User: The target is the transposase InsH N-terminal domain-containing protein from Kuenenia.

Target sequence: MFGYIIGNRDQNTLFPPVIQDYVGKEDPVRAYDAFIESLDLQEMGFEINAYKAGAHEYHPRALLKLIVYGYAYGERSSRRLERACYHNLSFMWLVSGIKPDYRTISRFRRENKEAIKSRC

Starting minibinder: MVLRTFFYYGSLAAFDRNREEILEDLEALANGEYDVVSDFDERERRRVRYYLTKFARFYKYFKERGVDEDRIFSYLRRLRRALRELRRQ

All structures and effects on binding discussed here are computed, not measured.

What does the binder edit p.Glu85Leu do? Glu85 rests against the target's Tyr71.

Model: Predicted binding is essentially unchanged, so the starting design stays the reference. Leucine also rests on Tyr71, suggesting that this contact needs no charge.

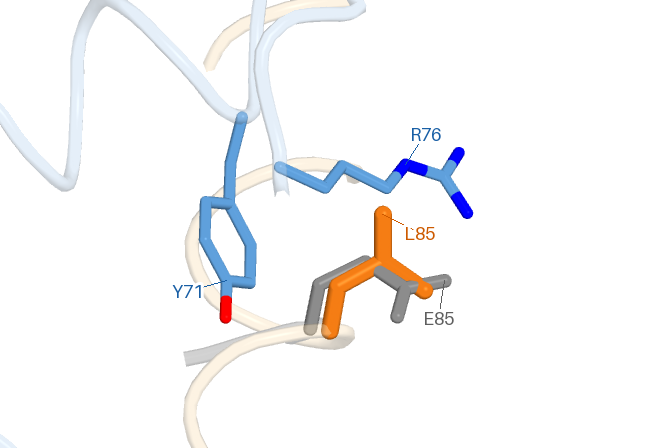
The edit p.Glu85Leu near target Tyr71 and Arg76, with the old side chain gray, the new one orange and target residues blue. Here and below, any dashes link polar atoms that lie close in one sampled model; a bond that most other predictions lack is treated as absent in the text.

User: What about p.Tyr51Val, p.Arg65His and p.Arg78Glu? Tyr51 lies against target Arg119 and Cys120, Arg65 grazes Lys25 and Glu26, and Arg78 meets Ala72 and Tyr73.

Model: Predicted binding is sharply reduced, with no reliable placement of the binder. Glutamate cannot donate Arg78's hydrogen bond to the target's Ala72 backbone, which may contribute.

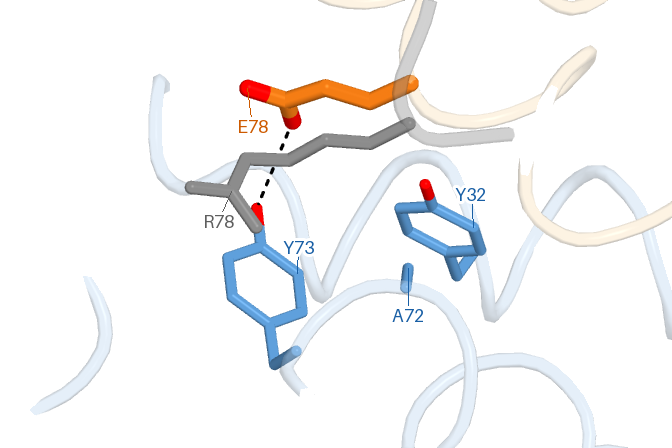
The edit p.Arg78Glu beside target Tyr32, Ala72 and Tyr73.

User: And p.Leu83Arg, p.Leu86Phe and p.Gln89Arg? Leu83 touches target Phe35 and Val68, Leu86 touches Ile67, Val68, Tyr71 and Ile116, and Gln89 reaches Tyr71 and Lys113.

Model: The modelled interaction gets much weaker, and the pose is uncertain. Forcing charge and bulk into a hydrophobic patch is a plausible cause.

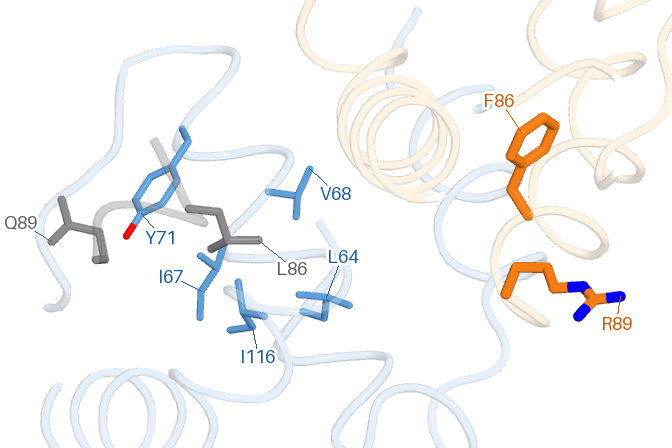
The edits p.Leu86Phe and p.Gln89Arg, overlaid on the reference pose near target Val68, Tyr71 and Ile116.

User: Take p.Tyr51Trp, p.Val67Ile and p.Glu85Pro. The old residues contact target Arg119 and Cys120, Glu26, and Tyr71, respectively.

Model: This set is expected to hurt badly, and no dependable complex emerges. Proline may disrupt the binder's fourth helix, though the other edits could also matter.

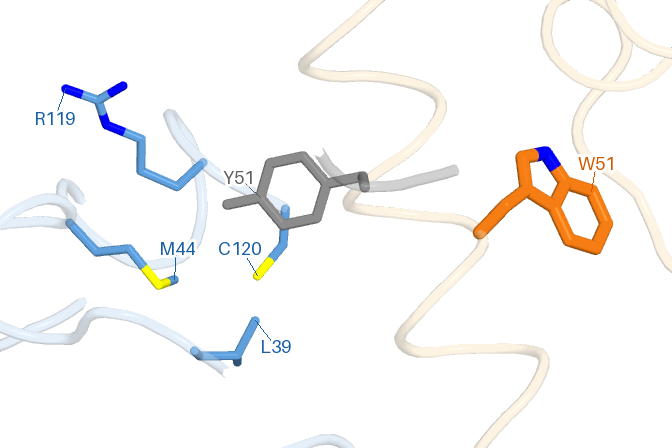
The edit p.Tyr51Trp, overlaid on the reference pose near target Leu39, Arg119 and Cys120.

User: How do p.Arg47Thr, p.Lys54Trp and p.Arg81Trp fare? Arg47 brushes target Ser118, Lys54 contacts Phe35 and Ser38, and Arg81 sits near the like-charged Arg76.

Model: Predicted binding stays about level, and the reference stands. Trp54 covers target Phe35, Leu39 and Cys120 and hydrogen-bonds to the Arg119 backbone, while Thr47 and Trp81 contribute little contact. Binder Tyr50 and Tyr51 lose their original hydrogen bonds, so gains and losses may cancel.

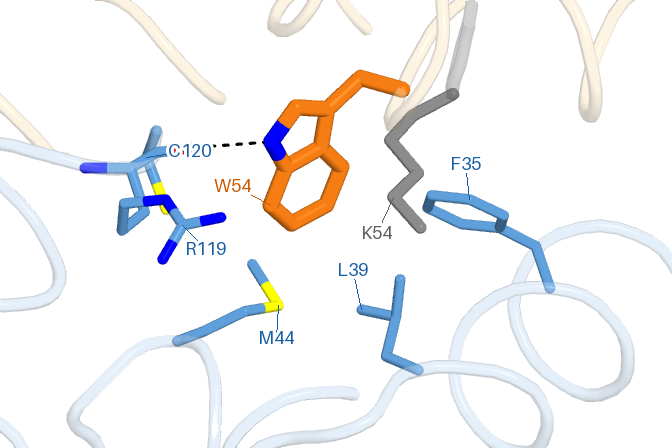
The edit p.Lys54Trp in the variant's pose, near target Phe35, Leu39 and Cys120.

User: What about p.Tyr51Ser alone? Besides its packing, Tyr51 hydrogen-bonds to the target's Arg119 backbone.

Model: It is predicted to weaken binding greatly, leaving the binder without a clear position. A small polar residue probably cannot replace the tyrosine's nonpolar surface in this design.

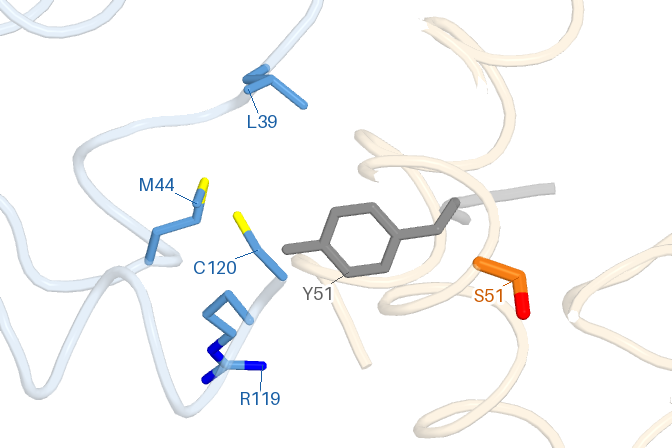
The edit p.Tyr51Ser, overlaid on the reference pose near target Leu39, Met44 and Arg119.

User: Consider p.Arg46Tyr, p.Leu83Ala and p.Glu85Ile. Arg46 has no lasting contact, Leu83 meets target Phe35 and Val68, and Glu85 meets Tyr71.

Model: Predicted binding drops steeply, and the docking is unresolved. Position 85 already accepts leucine, so a cavity left at 83 is the likelier explanation, though that edit is not isolated.

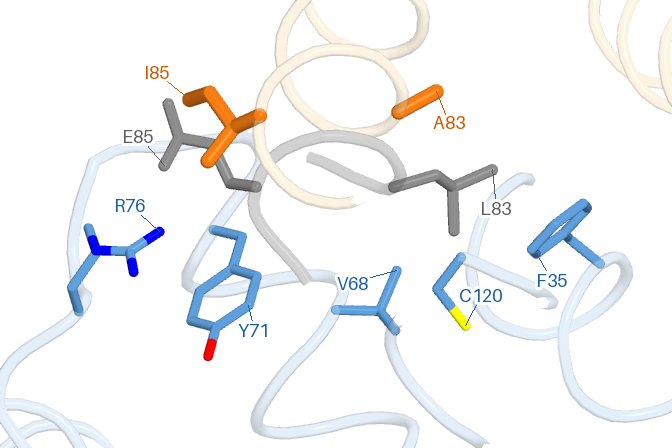
The edits p.Glu85Ile and p.Leu83Ala near target Phe35, Val68 and Tyr71.

User: And p.Arg65Lys, p.Tyr75Pro and p.Ala82Ser? Arg65 skims target Lys25 and Glu26, Tyr75 leans on Pro28, and Ala82 nestles against Val68, Tyr71 and Ala72.

Model: The modelled interaction gets far weaker, with no trustworthy pose. Proline could distort the fourth helix, and serine may suit its nonpolar surroundings poorly.

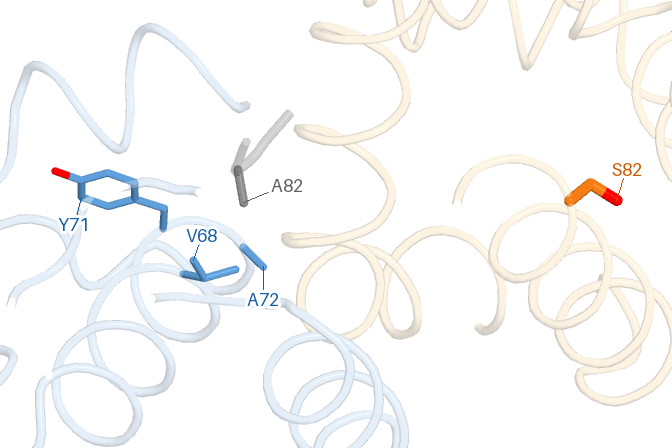
The edit p.Ala82Ser, overlaid on the reference pose near target Val68, Tyr71 and Ala72.

User: What about p.Arg65Val, p.Tyr75Glu and p.Gln89Glu? Arg65 skims target Lys25 and Glu26, Tyr75 leans on Pro28, and Gln89 contacts Tyr71 and Lys113.

Model: Predicted binding is greatly improved, and this variant becomes the reference. Glu75 keeps the Pro28 contact and hydrogen-bonds to target Tyr32 and Tyr73. Glu89 hydrogen-bonds to Tyr71 and forms a salt bridge with Arg109, while Val65 stays peripheral. Carboxylates pairing with tyrosine hydroxyls and an arginine could explain the gain, but no edit can be credited alone.

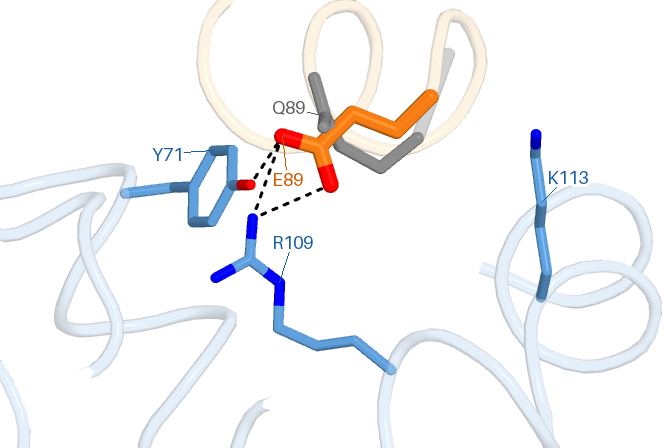
The edit p.Gln89Glu beside target Tyr71, Arg109 and Lys113.

User: What does p.Phe58Met do? Phe58 sits against target Ala31, Tyr32 and Phe35.

Model: It is expected to hurt. Methionine keeps Ala31 and Tyr32 but loses Phe35, suggesting that it fills this site less well with its present neighbors.

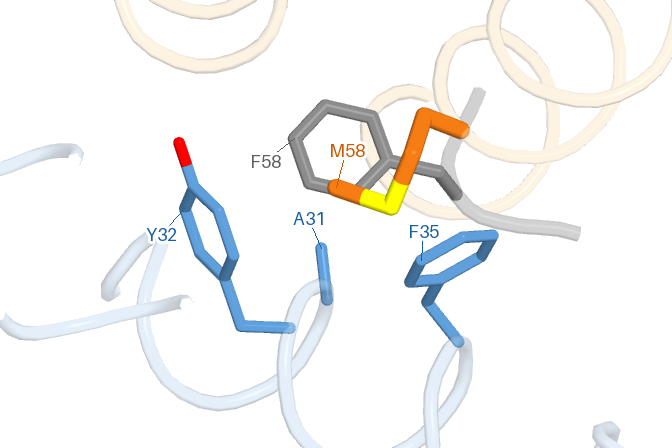
The edit p.Phe58Met beside target Ala31, Tyr32 and Phe35.

User: And p.Tyr50Phe, p.Phe58Tyr and p.Arg87Tyr? Phe58 has those same partners, while Tyr50 and Arg87 hydrogen-bond to the backbone of target Asp40 and Lys117, respectively.

Model: Predicted binding is heavily reduced. Both hydrogen bonds vanish, although Tyr87 lies against Lys117 and Cys120. Tyr58 retains only Ala31, perhaps because its hydroxyl fits the nonpolar site poorly.

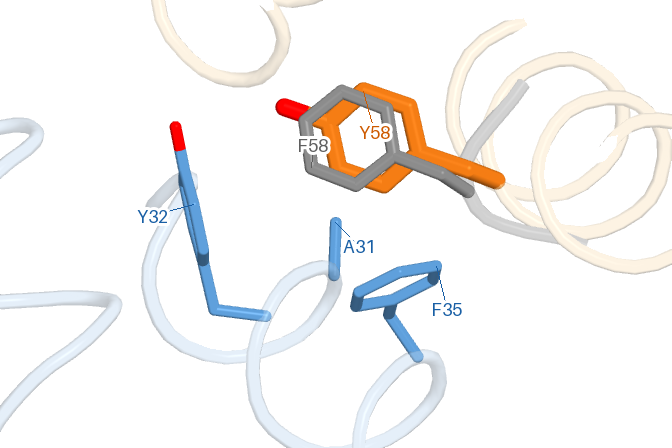
The edit p.Phe58Tyr beside target Ala31, Tyr32 and Phe35.

User: How about p.Arg57Asn, p.Val67Lys and p.Leu79Trp? Arg57 touches target Ser38, Val67 touches Glu26, and Leu79 touches Tyr32 and Phe35.

Model: They are predicted to weaken binding severely, and no convincing arrangement appears. Tryptophan may be too large for leucine's place against the two rings.

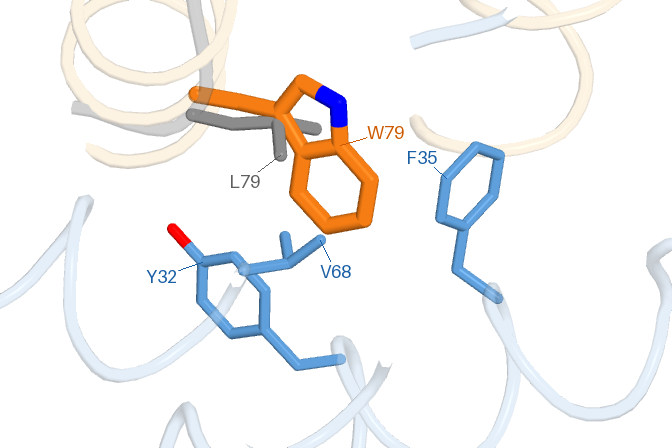
The edit p.Leu79Trp beside target Tyr32, Phe35 and Val68.

User: Take p.Lys54Gln, p.Val65Trp and p.Ala82Arg. Lys54 now meets target Phe35 and hydrogen-bonds to the Arg119 and Cys120 backbone. Val65 grazes Lys25 and Glu26, and Ala82 faces Tyr71 and Ala72.

Model: The modelled interaction gets much weaker, leaving the pose in doubt. Arginine crowding the tight space at 82 is one possible reason.

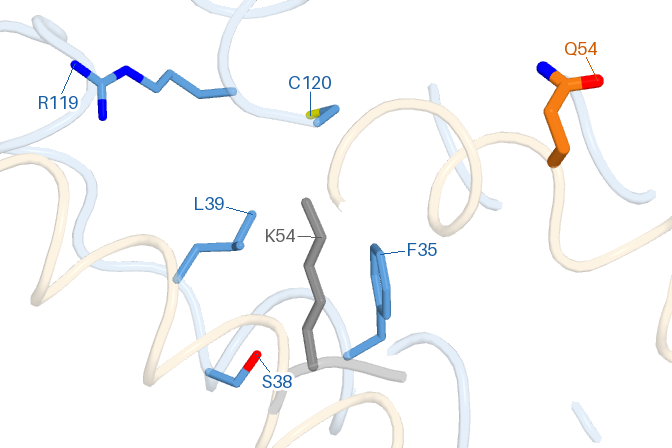
The edit p.Lys54Gln, overlaid on the reference pose near target Phe35, Arg119 and Cys120.

User: What about p.Lys54Ala alone, replacing that same lysine against target Phe35, Arg119 and Cys120?

Model: It is expected to help, and becomes the new reference. Alanine gives up the hydrogen bonds but touches both Phe35 and Leu39. This hydrophobic spot probably suits a compact nonpolar group better than a charged one, though tryptophan's earlier showing suggests smallness is not essential.

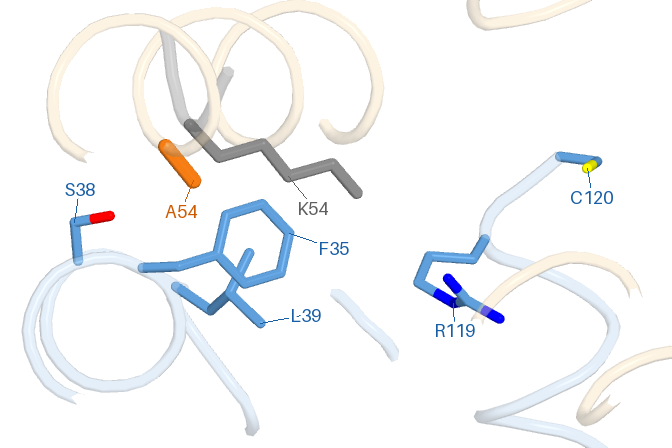
The edit p.Lys54Ala beside target Phe35, Ser38 and Leu39.

User: And p.Arg88Glu? Arg88 has no persistent target contact.

Model: Predicted binding is about the same, so the edit is not kept. Glutamate finds no steady partner either, which probably explains why reversing the charge matters so little.

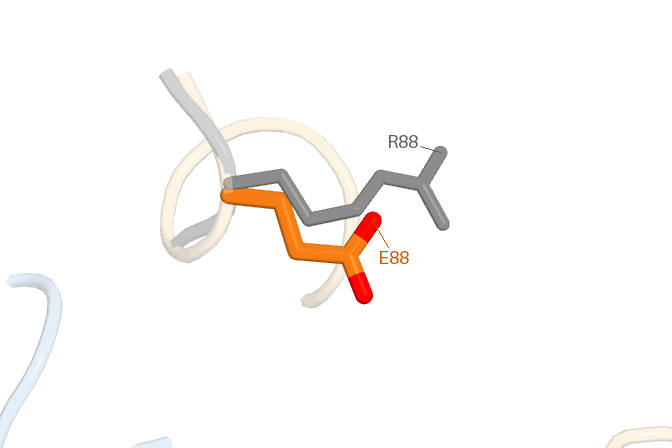
The edit p.Arg88Glu, with no target residue near enough to draw.

User: What about p.Tyr51Val, p.Phe55Tyr and p.Phe58Met? Tyr51 rests on target Arg119, Phe55 on Phe35, and Phe58 on Ala31, Tyr32 and Phe35.

Model: Together they are predicted to strengthen binding, and the reference takes all three. Val51 lightly touches target Phe35, Leu39, Met44, Arg119 and Cys120, and Tyr55 stays on Phe35. Met58 now reaches Phe35 too, unlike when it was introduced alone. Its value, like that of Val51, seems to depend on the surrounding residues, but the contacts do not show which edit drives the gain.

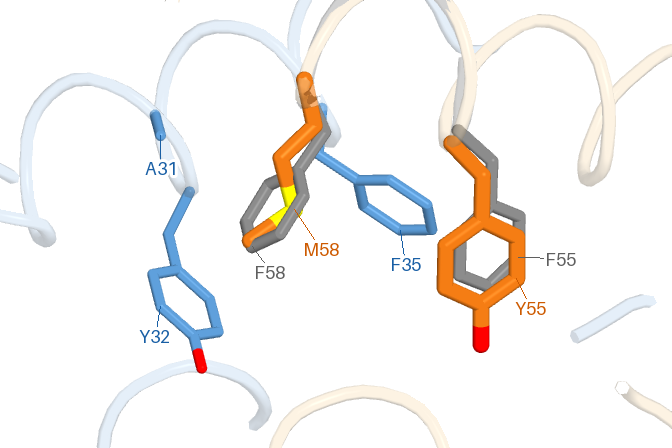
The edits p.Phe58Met and p.Phe55Tyr beside target Ala31, Tyr32 and Phe35.

User: How do p.Arg47Gln, p.Leu83Gln and p.Glu89His fare? Arg47 lies on target Arg119, Leu83 on Phe35 and Val68, and Glu89 now only brushes Lys113.

Model: Predicted binding falls a long way. Gln47 loses its contact and His89 stays marginal. Gln83 trades hydrophobic packing for a hydrogen bond to the target's Cys120 backbone, probably a poor exchange.

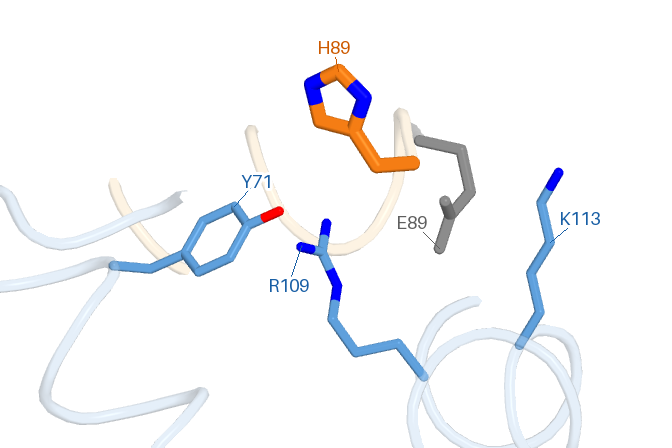
The edit p.Glu89His near target Tyr71, Arg109 and Lys113.

User: And p.Ala54Asn, p.Met58Asn and p.Arg71Pro? Ala54 meets target Phe35 and Leu39, Met58 meets Ala31, Tyr32 and Phe35, and binder Arg71 grazes Pro28.

Model: These are expected to hurt greatly, and the binder has no settled placement. Polar amides likely suit the patch around Phe35 poorly, and proline may disturb the helix.

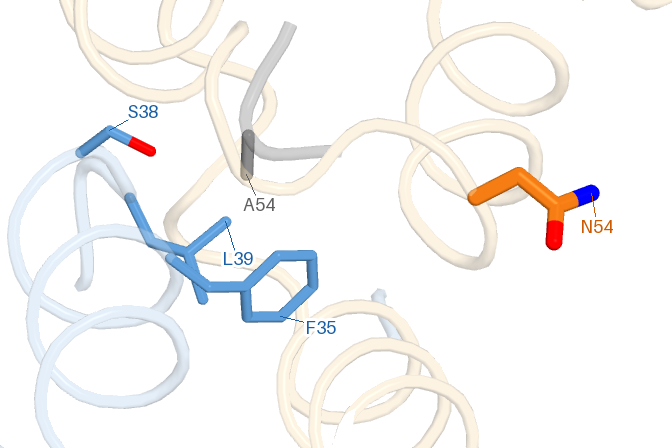
The edit p.Ala54Asn, overlaid on the reference pose near target Phe35, Ser38 and Leu39.

User: What about p.Tyr55Asp, p.Leu86Asn and p.Arg87Met? Tyr55 touches target Phe35, Leu86 touches Ile67, Val68 and Tyr71, and Arg87 contacts Lys117 and hydrogen-bonds to the Cys120 backbone.

Model: The modelled interaction gets far weaker, and the binder shifts. Asp55 loses Phe35, Asn86 leaves Ile67 and Val68 and hydrogen-bonds to target Arg76, and Met87 gains packing but loses its hydrogen bond. The new contacts apparently cannot replace the hydrophobic ones lost.

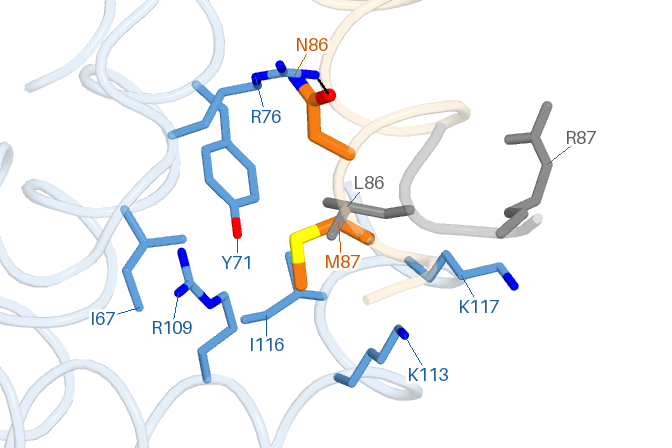
The edits p.Arg87Met and p.Leu86Asn in the variant's pose, near target Tyr71, Arg76 and Lys117.

User: Which design is best overall?

Model: The one carrying p.Tyr51Val, p.Lys54Ala, p.Phe55Tyr, p.Phe58Met, p.Arg65Val, p.Tyr75Glu and p.Gln89Glu. Its predicted binding is greatly improved over the start, with a confidently modelled interface.

Final sequence: MVLRTFFYYGSLAAFDRNREEILEDLEALANGEYDVVSDFDERERRRVRYVLTAYARMYKYFKEVGVDEDRIFSELRRLRRALRELRRE

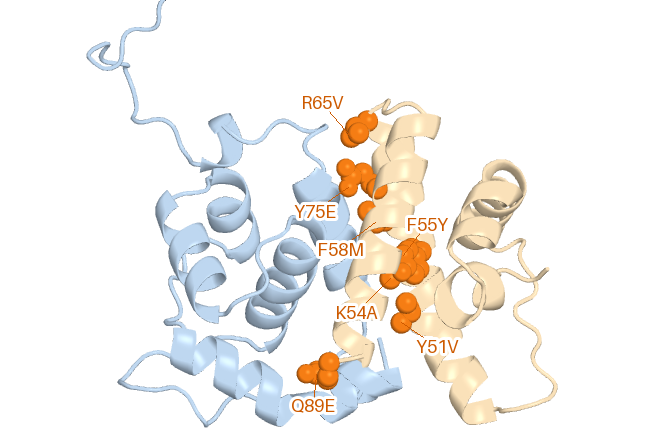
The final complex, with the target pale blue, the binder pale orange and changed side chains as orange spheres.

User: What does this target want from a binder?

Model: The predictions favor a largely nonpolar core from the binder's third and fourth helices. Ala54, Tyr55, Met58, Leu79 and Leu83 surround target Phe35, Tyr61 and Phe62 cover Ala31, and Ala82 and Leu86 meet Tyr71. Position 54 does best with alanine, 82 appears to need a small side chain, and 58 takes phenylalanine or methionine depending on its neighbors.

Around that core, they favor polar partners: binder Glu75 for target Tyr32 and Tyr73, and Arg78 and Arg87 for the backbone of Ala72 and Cys120. Glu89 is less certain, since its contacts fade in later designs. Positions 85 and 88 tolerate the single edits tried.

They disfavor serine at 51, prolines within helices, polar or charged replacements in the core, and extra bulk at 79, 82 or 86. Apart from the serine, those warnings come from combined edits, so each remains an inference.